Researcher: How does a binder grip a site where oily and aromatic side chains lie among charges and backbone groups that need hydrogen-bond partners? The target is an FeS cluster biogenesis domain-containing protein from Paenibacillus, and the binder is a nanobody.

Target sequence: MHITFTDSAVDQLKPHLQDGERSLKLLYDTEGCGCVVSGVPALMLVQEGEKDDVRGQGDPFEVLYQPRYEVFFEPKLTIDYSPQRRSFTLKSDNQIYTNELRFMRT

Starting nanobody: EVQLVESGGGLVQPGGSLTLSCAASGFSSSSDAMAWYRQAPGKKRELVAGVLGDRPLGYMDSVKGRFTISRDNAKNSVYLQMNSLRAEDTAVYYCAAADLSENAEPYWGQGTLVTVSS

This is the structural model for those sequences.
């Protein structure tokens, strides 16, 4: 898994990663609504990964991810940030996964 | 060793229906995450739908309301019910399953061809 961050996304995330003590984790929130259940990807700031987390490749940031959910993501992803929506986008060359990728700080 | 075998592909007219099946065998550890992907000629492989346990997750926008993923854990099989098929749904459909081993790369089936043409 390889994640590229746009300049806009880097500007939003870099202040949270400056001390080198925290990492990004791509996770898949499995809580759904009572209609058609849709998994919701999320980006989380973590101090340390869980035992089963895998270190993915990232440009410029490395991203931890859970192998259990890797099958739900394409191998190459992009994280962008829209100042207009004030939200992150998770997408690939083929599709947008979400325009409201949550950034979770604990 | 894990093996995934897709079936149910074929030629169908626009507006028609097909059911794809994926039989899984040989898991060394429990995997509850499976997905359908597709690859049209000259395009990259894209996620169509996923399932976690028997819970449907993540449909691509162009198939929402037309495709339904389901899983029969007793048969260790995943299904993709495809309704209201369109020419743009023509692709090789691949079943994928989570690999919890050292590389965390998914296992892939060999694919089944779906052709939607009048």
């Amino acid at each position: 898994m390889h994640i590229t961050f746009t300049d806009s996304a880097v500007d939003q995330l870099k202040p949270h990663l400056q001390d080198g003590e925290r990492s990004l984790k791509l996770l898949y929130d499995t809580e759904g609504c009572g209609c058609v259940v849709s998994g919701v990807p999320a980006l989380m700031l973590v101090q340390e990964g869980e035992k089963d987390d895998v270190r993915g490749q990232g440009d410029p940031f490395e991203v931890l991810y859970q192998p259990r959910y890797e099958v739900f993501f394409e191998p190459k992803l992009t994280i962008d940030y829209s100042p207009q929506r004030r939200s992150f986008t998770l997408k690939s060359d083929n599709q947008i996964y979400t325009n409201e990728l949550r950034f979770m700080r604990t | 060793e894990v093996q995934l075998v897709e079936s149910g592909g074929g030629l169908v007219q626009p507006g028609g229906s097909l059911t794809l099946s994926c039989a899984a065998s040989g898991f060394s550890s429990s995997s509850d995450a499976m997905a359908w992907y597709r690859q049209a000629p000259g395009k990259k492989r894209e996620l169509v739908a996923g399932v976690l346990g028997d819970r449907p997750l993540g449909y691509m926008d162009s198939v929402k309301g037309r495709f339904t993923i389901s899983r029969d854990n007793a048969k260790n099989s995943v299904y993709l019910q495809m309704n209201s098929l369109r020419a743009e749904d023509t692709a090789v459909y691949y079943c994928a399953a989570a690999d919890l081993s050292e590389n965390a790369e998914p296992y892939w089936g060999q694919g089944t061809l779906v052709t939607v043409s009048s």

Modeller: Every structure and outcome here is computed rather than measured. Numbering is sequential along each chain, with no antibody scheme, and residues are the binder's unless marked as the target's. The starting design has no reliable placement on the target.

Researcher: Would you expect G50->F/Y59->D/L100->R to destabilise the complex?

Modeller: Yes, it is likely destabilised. CDR2 gains a ring and an acid and CDR3 a positive charge, but there is no dependable pose to explain the result.

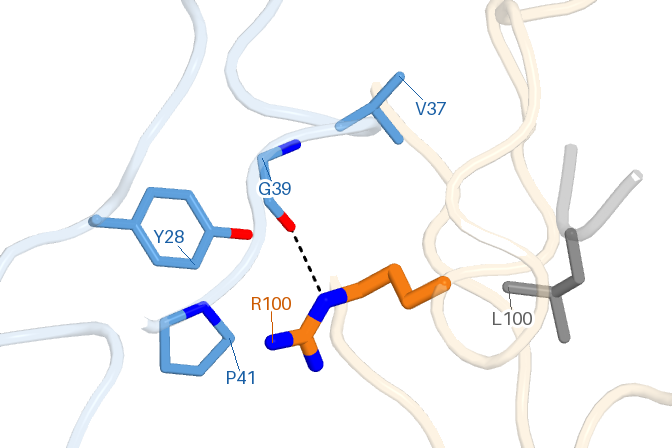
L100->R near target Y28, V37 and G39, with the old binder overlaid on the new pose (old side chain gray, new orange, target blue). Dashes in these pictures mark polar contacts in a single prediction; the text counts only contacts that most of the models share.

Researcher: Does L57->F/A98->I/L100->N outperform the starting design at binding?

Modeller: No, it is predicted to underperform. Two side chains grow and a CDR3 leucine turns polar, with placement still too uncertain to assign blame.

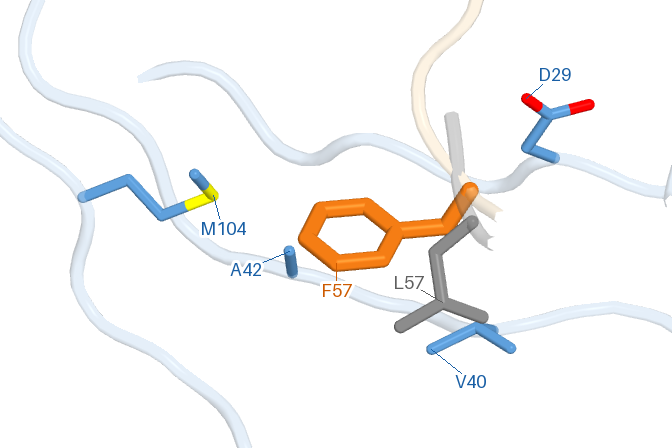
L57->F near target D29, V40 and A42, with the old binder overlaid.

Researcher: Does L57->D/Y59->L/L100->I weaken or strengthen the association?

Modeller: It likely weakens it. An acid replaces a CDR2 leucine and would be costly to bury, but no reliable contacts support that explanation.

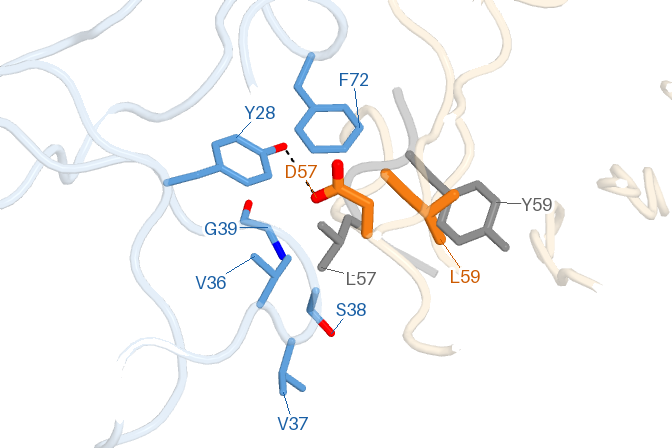
L57->D/Y59->L near target Y28, G39 and F72.

Researcher: Would you expect P106->L to destabilise the complex?

Modeller: Yes, that is the prediction. Removing proline may loosen CDR3, though neither version docks convincingly.

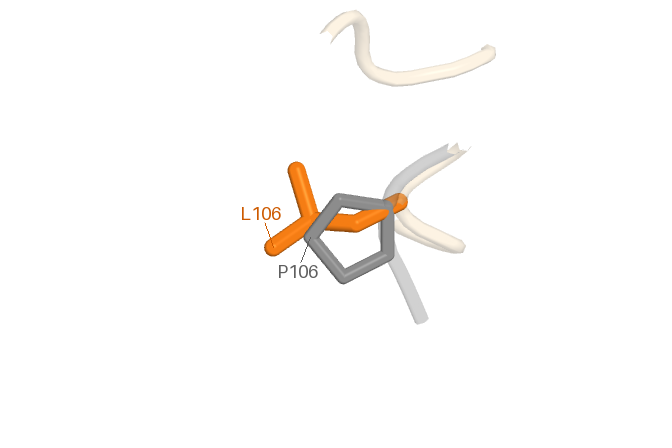
P106->L with the old binder overlaid and no target residue close enough to draw.

Researcher: Does A98->Y outperform the starting design?

Modeller: No, it likely underperforms. A large aromatic replaces a methyl group in CDR3, and the pose remains too vague to say why it fares worse.

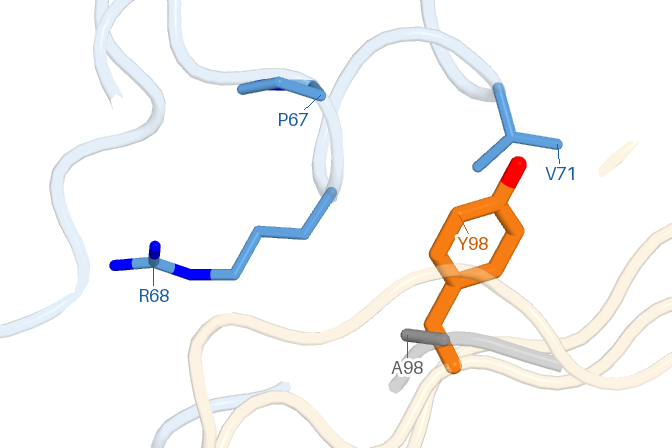
A98->Y near target P67, R68 and V71, with the old binder overlaid.

Researcher: Does N103->H weaken or strengthen the association?

Modeller: It weakens the predicted association, so the starting design stays. This CDR3 swap trades an amide for an imidazole, with no trustworthy contacts to interpret.

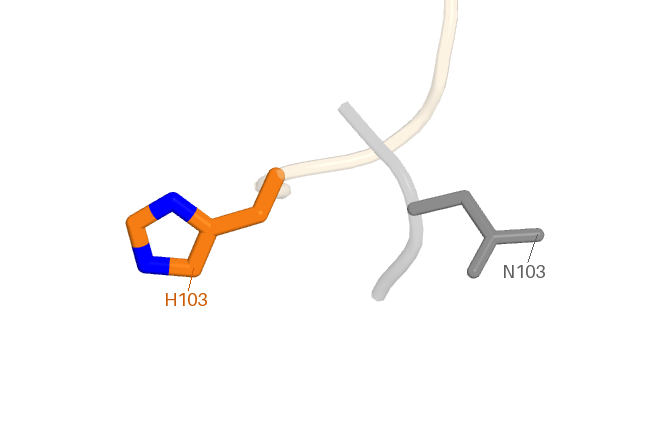
N103->H with the old binder overlaid and no target residue within drawing range.

Researcher: Would you expect R55->I to destabilise the complex?

Modeller: No, the complex is likely stabilised, and this becomes the best design so far. A defined pose appears, with I55 in CDR2 resting against target V37. A branched hydrocarbon plausibly suits that valine better than a long, charged arginine does.

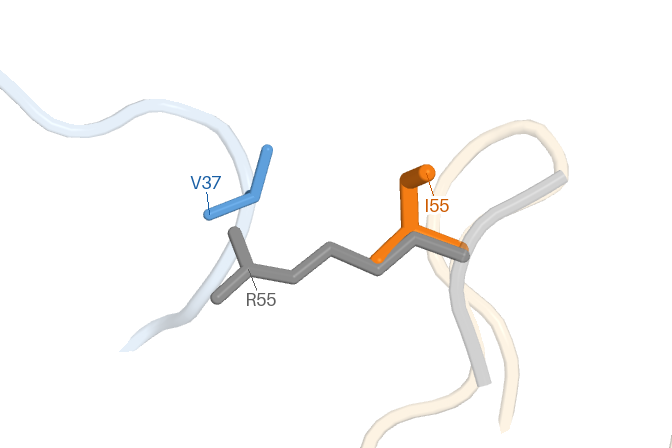
R55->I beside target V37, with the old binder overlaid.

Researcher: Does M34->V/N103->G/P106->R outperform the best design so far?

Modeller: Yes, it is predicted to, and all three swaps carry forward. R106 keeps proline's contact with target V71 and adds hydrogen bonds to the backbone of target E70 and F73, which proline cannot donate. G103 gives up asparagine's hydrogen bonds to target K51 and D53, along with its packing. Position 34 only grazes the target, moving from its V71 to its F72.

The pose also shifts: A35, K44 and E46 reach target F72, N94 and Q95 respectively, while Y37 loses its contacts. No single swap can take the credit.

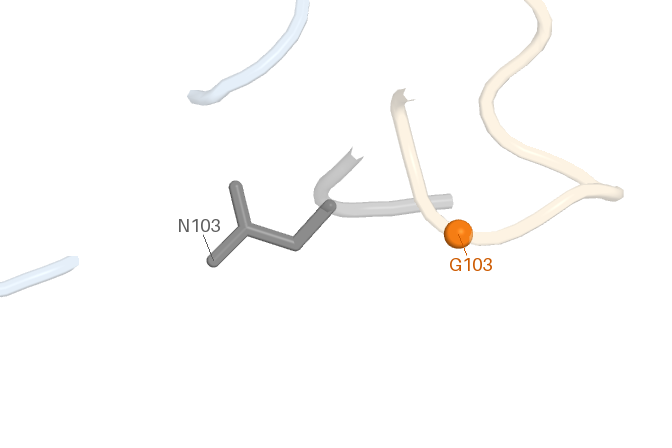
N103->G with the old binder overlaid and no target residue near enough to show.

Researcher: Does A97->V weaken or strengthen the association?

Modeller: It likely does neither, so A97 stays. Both side chains merely brush target V71, and a new contact between A35 and that valine brings no clear benefit.

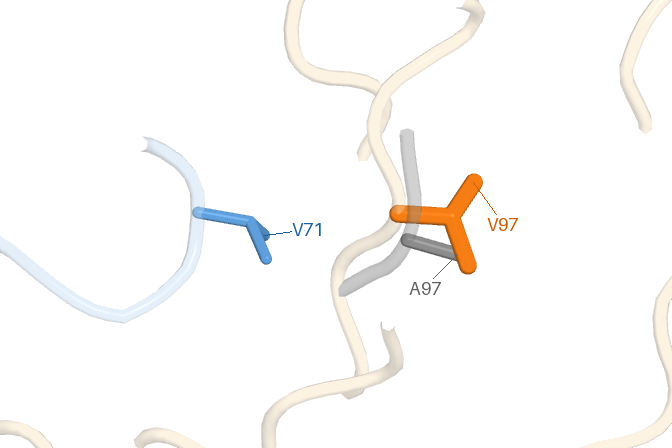
A97->V beside target V71.

Researcher: Would you expect A33->L/A97->I/L100->D to destabilise the complex?

Modeller: Yes, the predicted loss is large, and the pose becomes unreliable. Beforehand, A33 lies against target F72 and L100 against target P67 and R68. Larger side chains may crowd this patch, and aspartate removes nonpolar surface, but these effects cannot be separated.

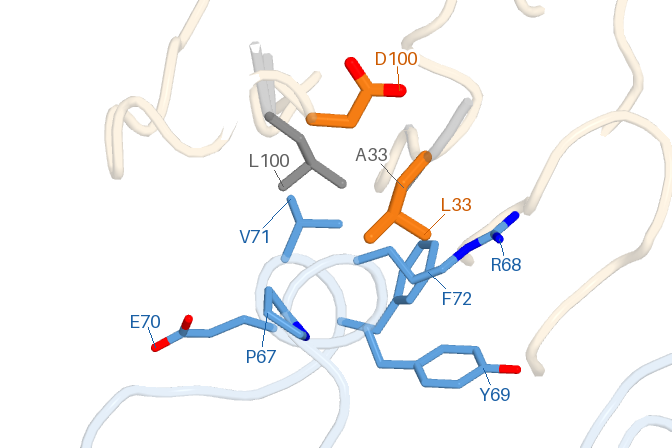
A33->L/L100->D overlaid on the earlier pose, near target P67, R68 and F72.

Researcher: Does L57->I outperform the best design so far?

Modeller: No, they likely perform alike, and leucine stays. Both isomers touch target Y28, G39 and F72, suggesting that either shape fits. The contact between E46 and target Q95 disappears at little apparent cost.

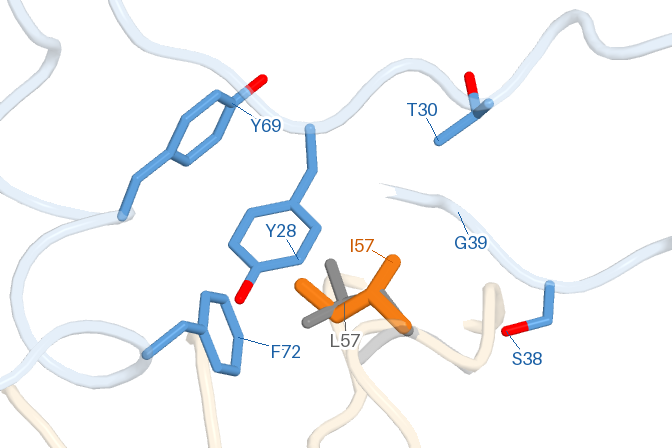
L57->I near target Y28, G39 and F72.

Researcher: Does L57->S/Y59->L/R106->Y weaken or strengthen the association?

Modeller: It is predicted to weaken it greatly, leaving no settled pose. Serine offers little to cover the target's Y28 and F72 rings, the tyrosine against target S38 is replaced, and arginine's hydrogen-bonding group is gone. Any of these could contribute.

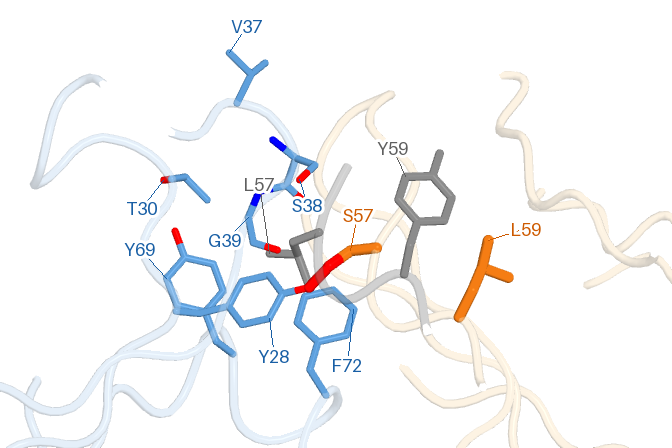
L57->S/Y59->L near target Y28, S38 and F72.

Researcher: Would you expect G50->D/L57->G/R106->K to destabilise the complex?

Modeller: Yes, it is likely much less stable, with no dependable placement. Aspartate puts a charge where G50 skims target F72, and glycine deletes the packing side chain at 57. Lysine keeps arginine's charge with fewer hydrogen-bond donors, but its own effect is unknown.

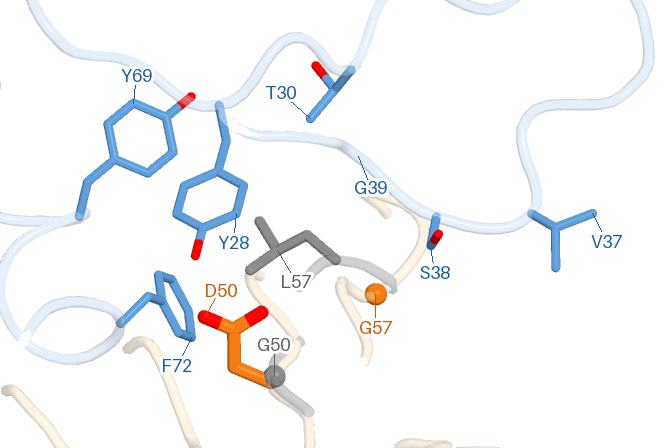
G50->D/L57->G overlaid on the earlier pose, near target Y28, G39 and F72.

Researcher: Does L52->E/A97->F/R106->I outperform the best design so far?

Modeller: No, it is predicted to fall far short. E52 gains a hydrogen bond to target Y69 but loses leucine's contact with target R68. F97 still only grazes target V71. I106 touches that valine without bonding to the backbone of target E70 and F73. Losing those bonds and placing an acid against target F72 may both be costly.

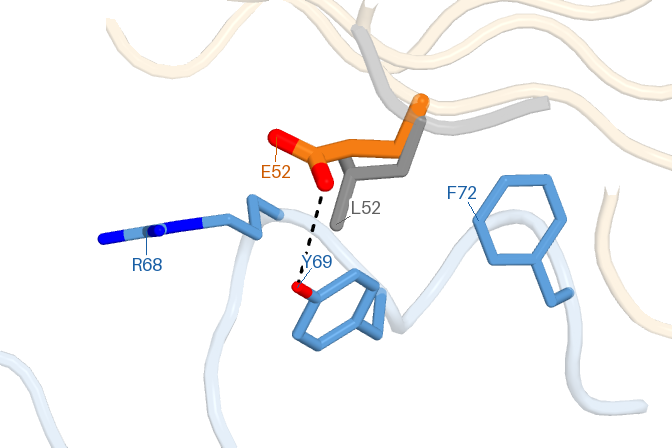
L52->E near target R68, Y69 and F72.

Researcher: Does G58->T weaken or strengthen the association?

Modeller: It likely weakens it. Glycine's backbone hydrogen bond with target G39 gives way to a faint touch on target Y28. Contacts with target T30, N94 and Q95 also go, while others form with target P67, V71 and F73. Threonine may disturb the backbone pairing without adding enough packing to compensate.

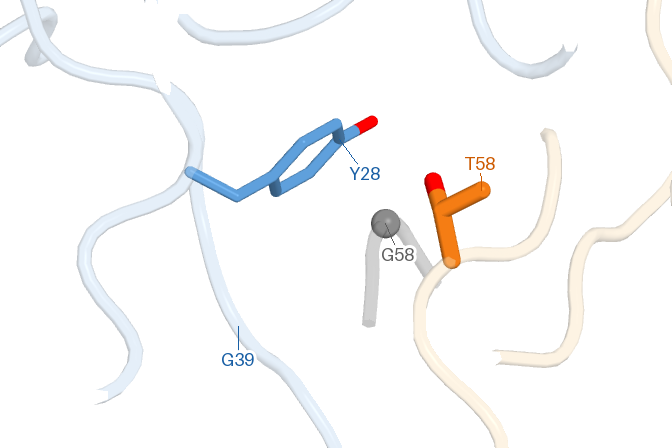
G58->T near target Y28 and G39.

Researcher: Would you expect V51->M/P56->H/R106->I to destabilise the complex?

Modeller: Yes, it is likely destabilised severely, and its pose is uncertain. Before the swaps, V51 brushes target F72 and P56 pairs its backbone with target G39. Isoleucine again cannot supply arginine's hydrogen bonds, though the other swaps may matter too.

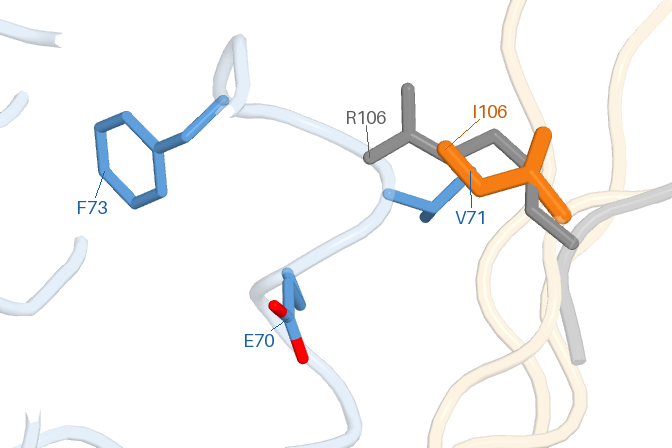
R106->I overlaid on the earlier pose, near target E70, V71 and F73.

Researcher: Does A35->R/L52->Y/A97->V outperform the best design so far?

Modeller: No, its predicted binding is far worse, with no clear docking position. A35 and L52 both lie against target F72, so extra bulk and charge may disrupt that fit. A97->V is roughly neutral alone, which points towards the other two.

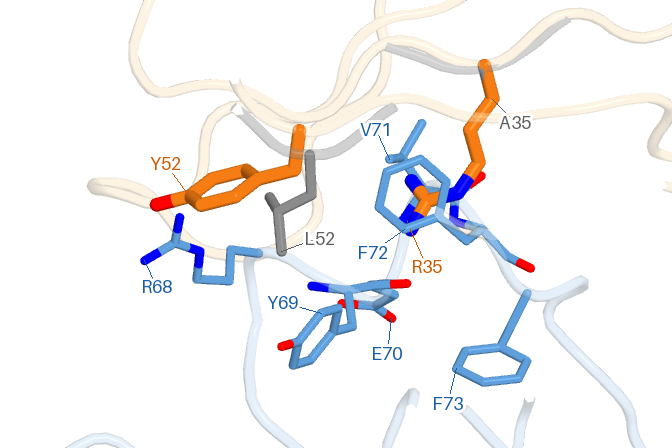
L52->Y/A35->R overlaid on the earlier pose, near target Y69, V71 and F72.

Researcher: Does A33->P/P56->L/G58->I weaken or strengthen the association?

Modeller: It is predicted to strengthen it greatly, and all three swaps are kept. P33 extends alanine's contact with target F72 to target R68 and V71. Positions 56 and 58 both trade backbone hydrogen bonds with target G39 for packing: L56 against target V37 and G39, and I58 against target Y28, G39 and F72.

Elsewhere, Y37 and K44 gain hydrogen bonds to target F73 and N94, while I55 leaves target T30 and L57 leaves target Y28. Broader nonpolar burial may repay the lost pairing in a way threonine at 58 does not, although no swap is isolated here.

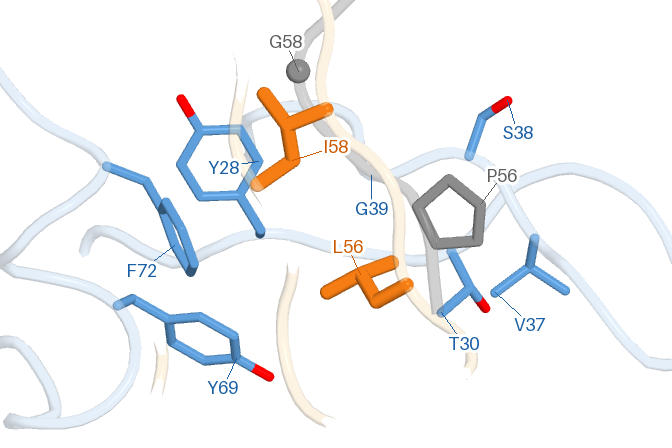
P56->L/G58->I near target Y28, V37, G39 and F72.

Researcher: Which design is best overall?

Modeller: That variant, which is predicted to bind far better than the start. It carries A33->P/M34->V/R55->I/P56->L/G58->I/N103->G/P106->R.

Final sequence: EVQLVESGGGLVQPGGSLTLSCAASGFSSSSDPVAWYRQAPGKKRELVAGVLGDILLIYMDSVKGRFTISRDNAKNSVYLQMNSLRAEDTAVYYCAAADLSEGAERYWGQGTLVTVSS

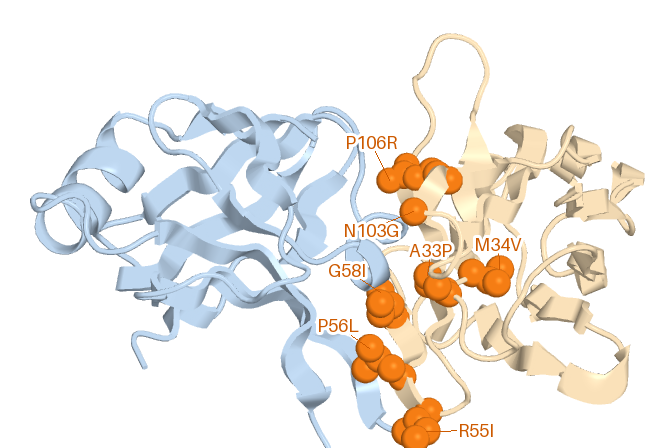
The whole final complex, with the target pale blue, the binder pale orange and side chains that differ from the start as orange spheres.

Researcher: What does this target want from a binder?

Modeller: The predictions favor nonpolar cover around target V71 and F72, with compact residues at 33 and 35 and aliphatic ones at 52 and 58, while L100 covers target P67 and R68. They also favor a hydrophobic CDR2 stretch from 55 to 58, where the backbone of I55 pairs with target V37 and that of L57 with target V37 and G39. Only I55 shows its benefit as a lone swap.

Around this patch, the favored design has hydrogen-bond donors facing the target's backbone: R106 for target E70, and Y37 for target V71 and F73. Framework residues 44 to 47 and M60 extend the interface over target N94, Q95 and Y97, although K44 sits near the like charge of target K76.

The predictions disfavor threonine at 58 and, once the pose is established, variants that put charge beside target F72, shrink L57 or replace R106. Those last three cautions come from combined swaps, so each is less certain on its own.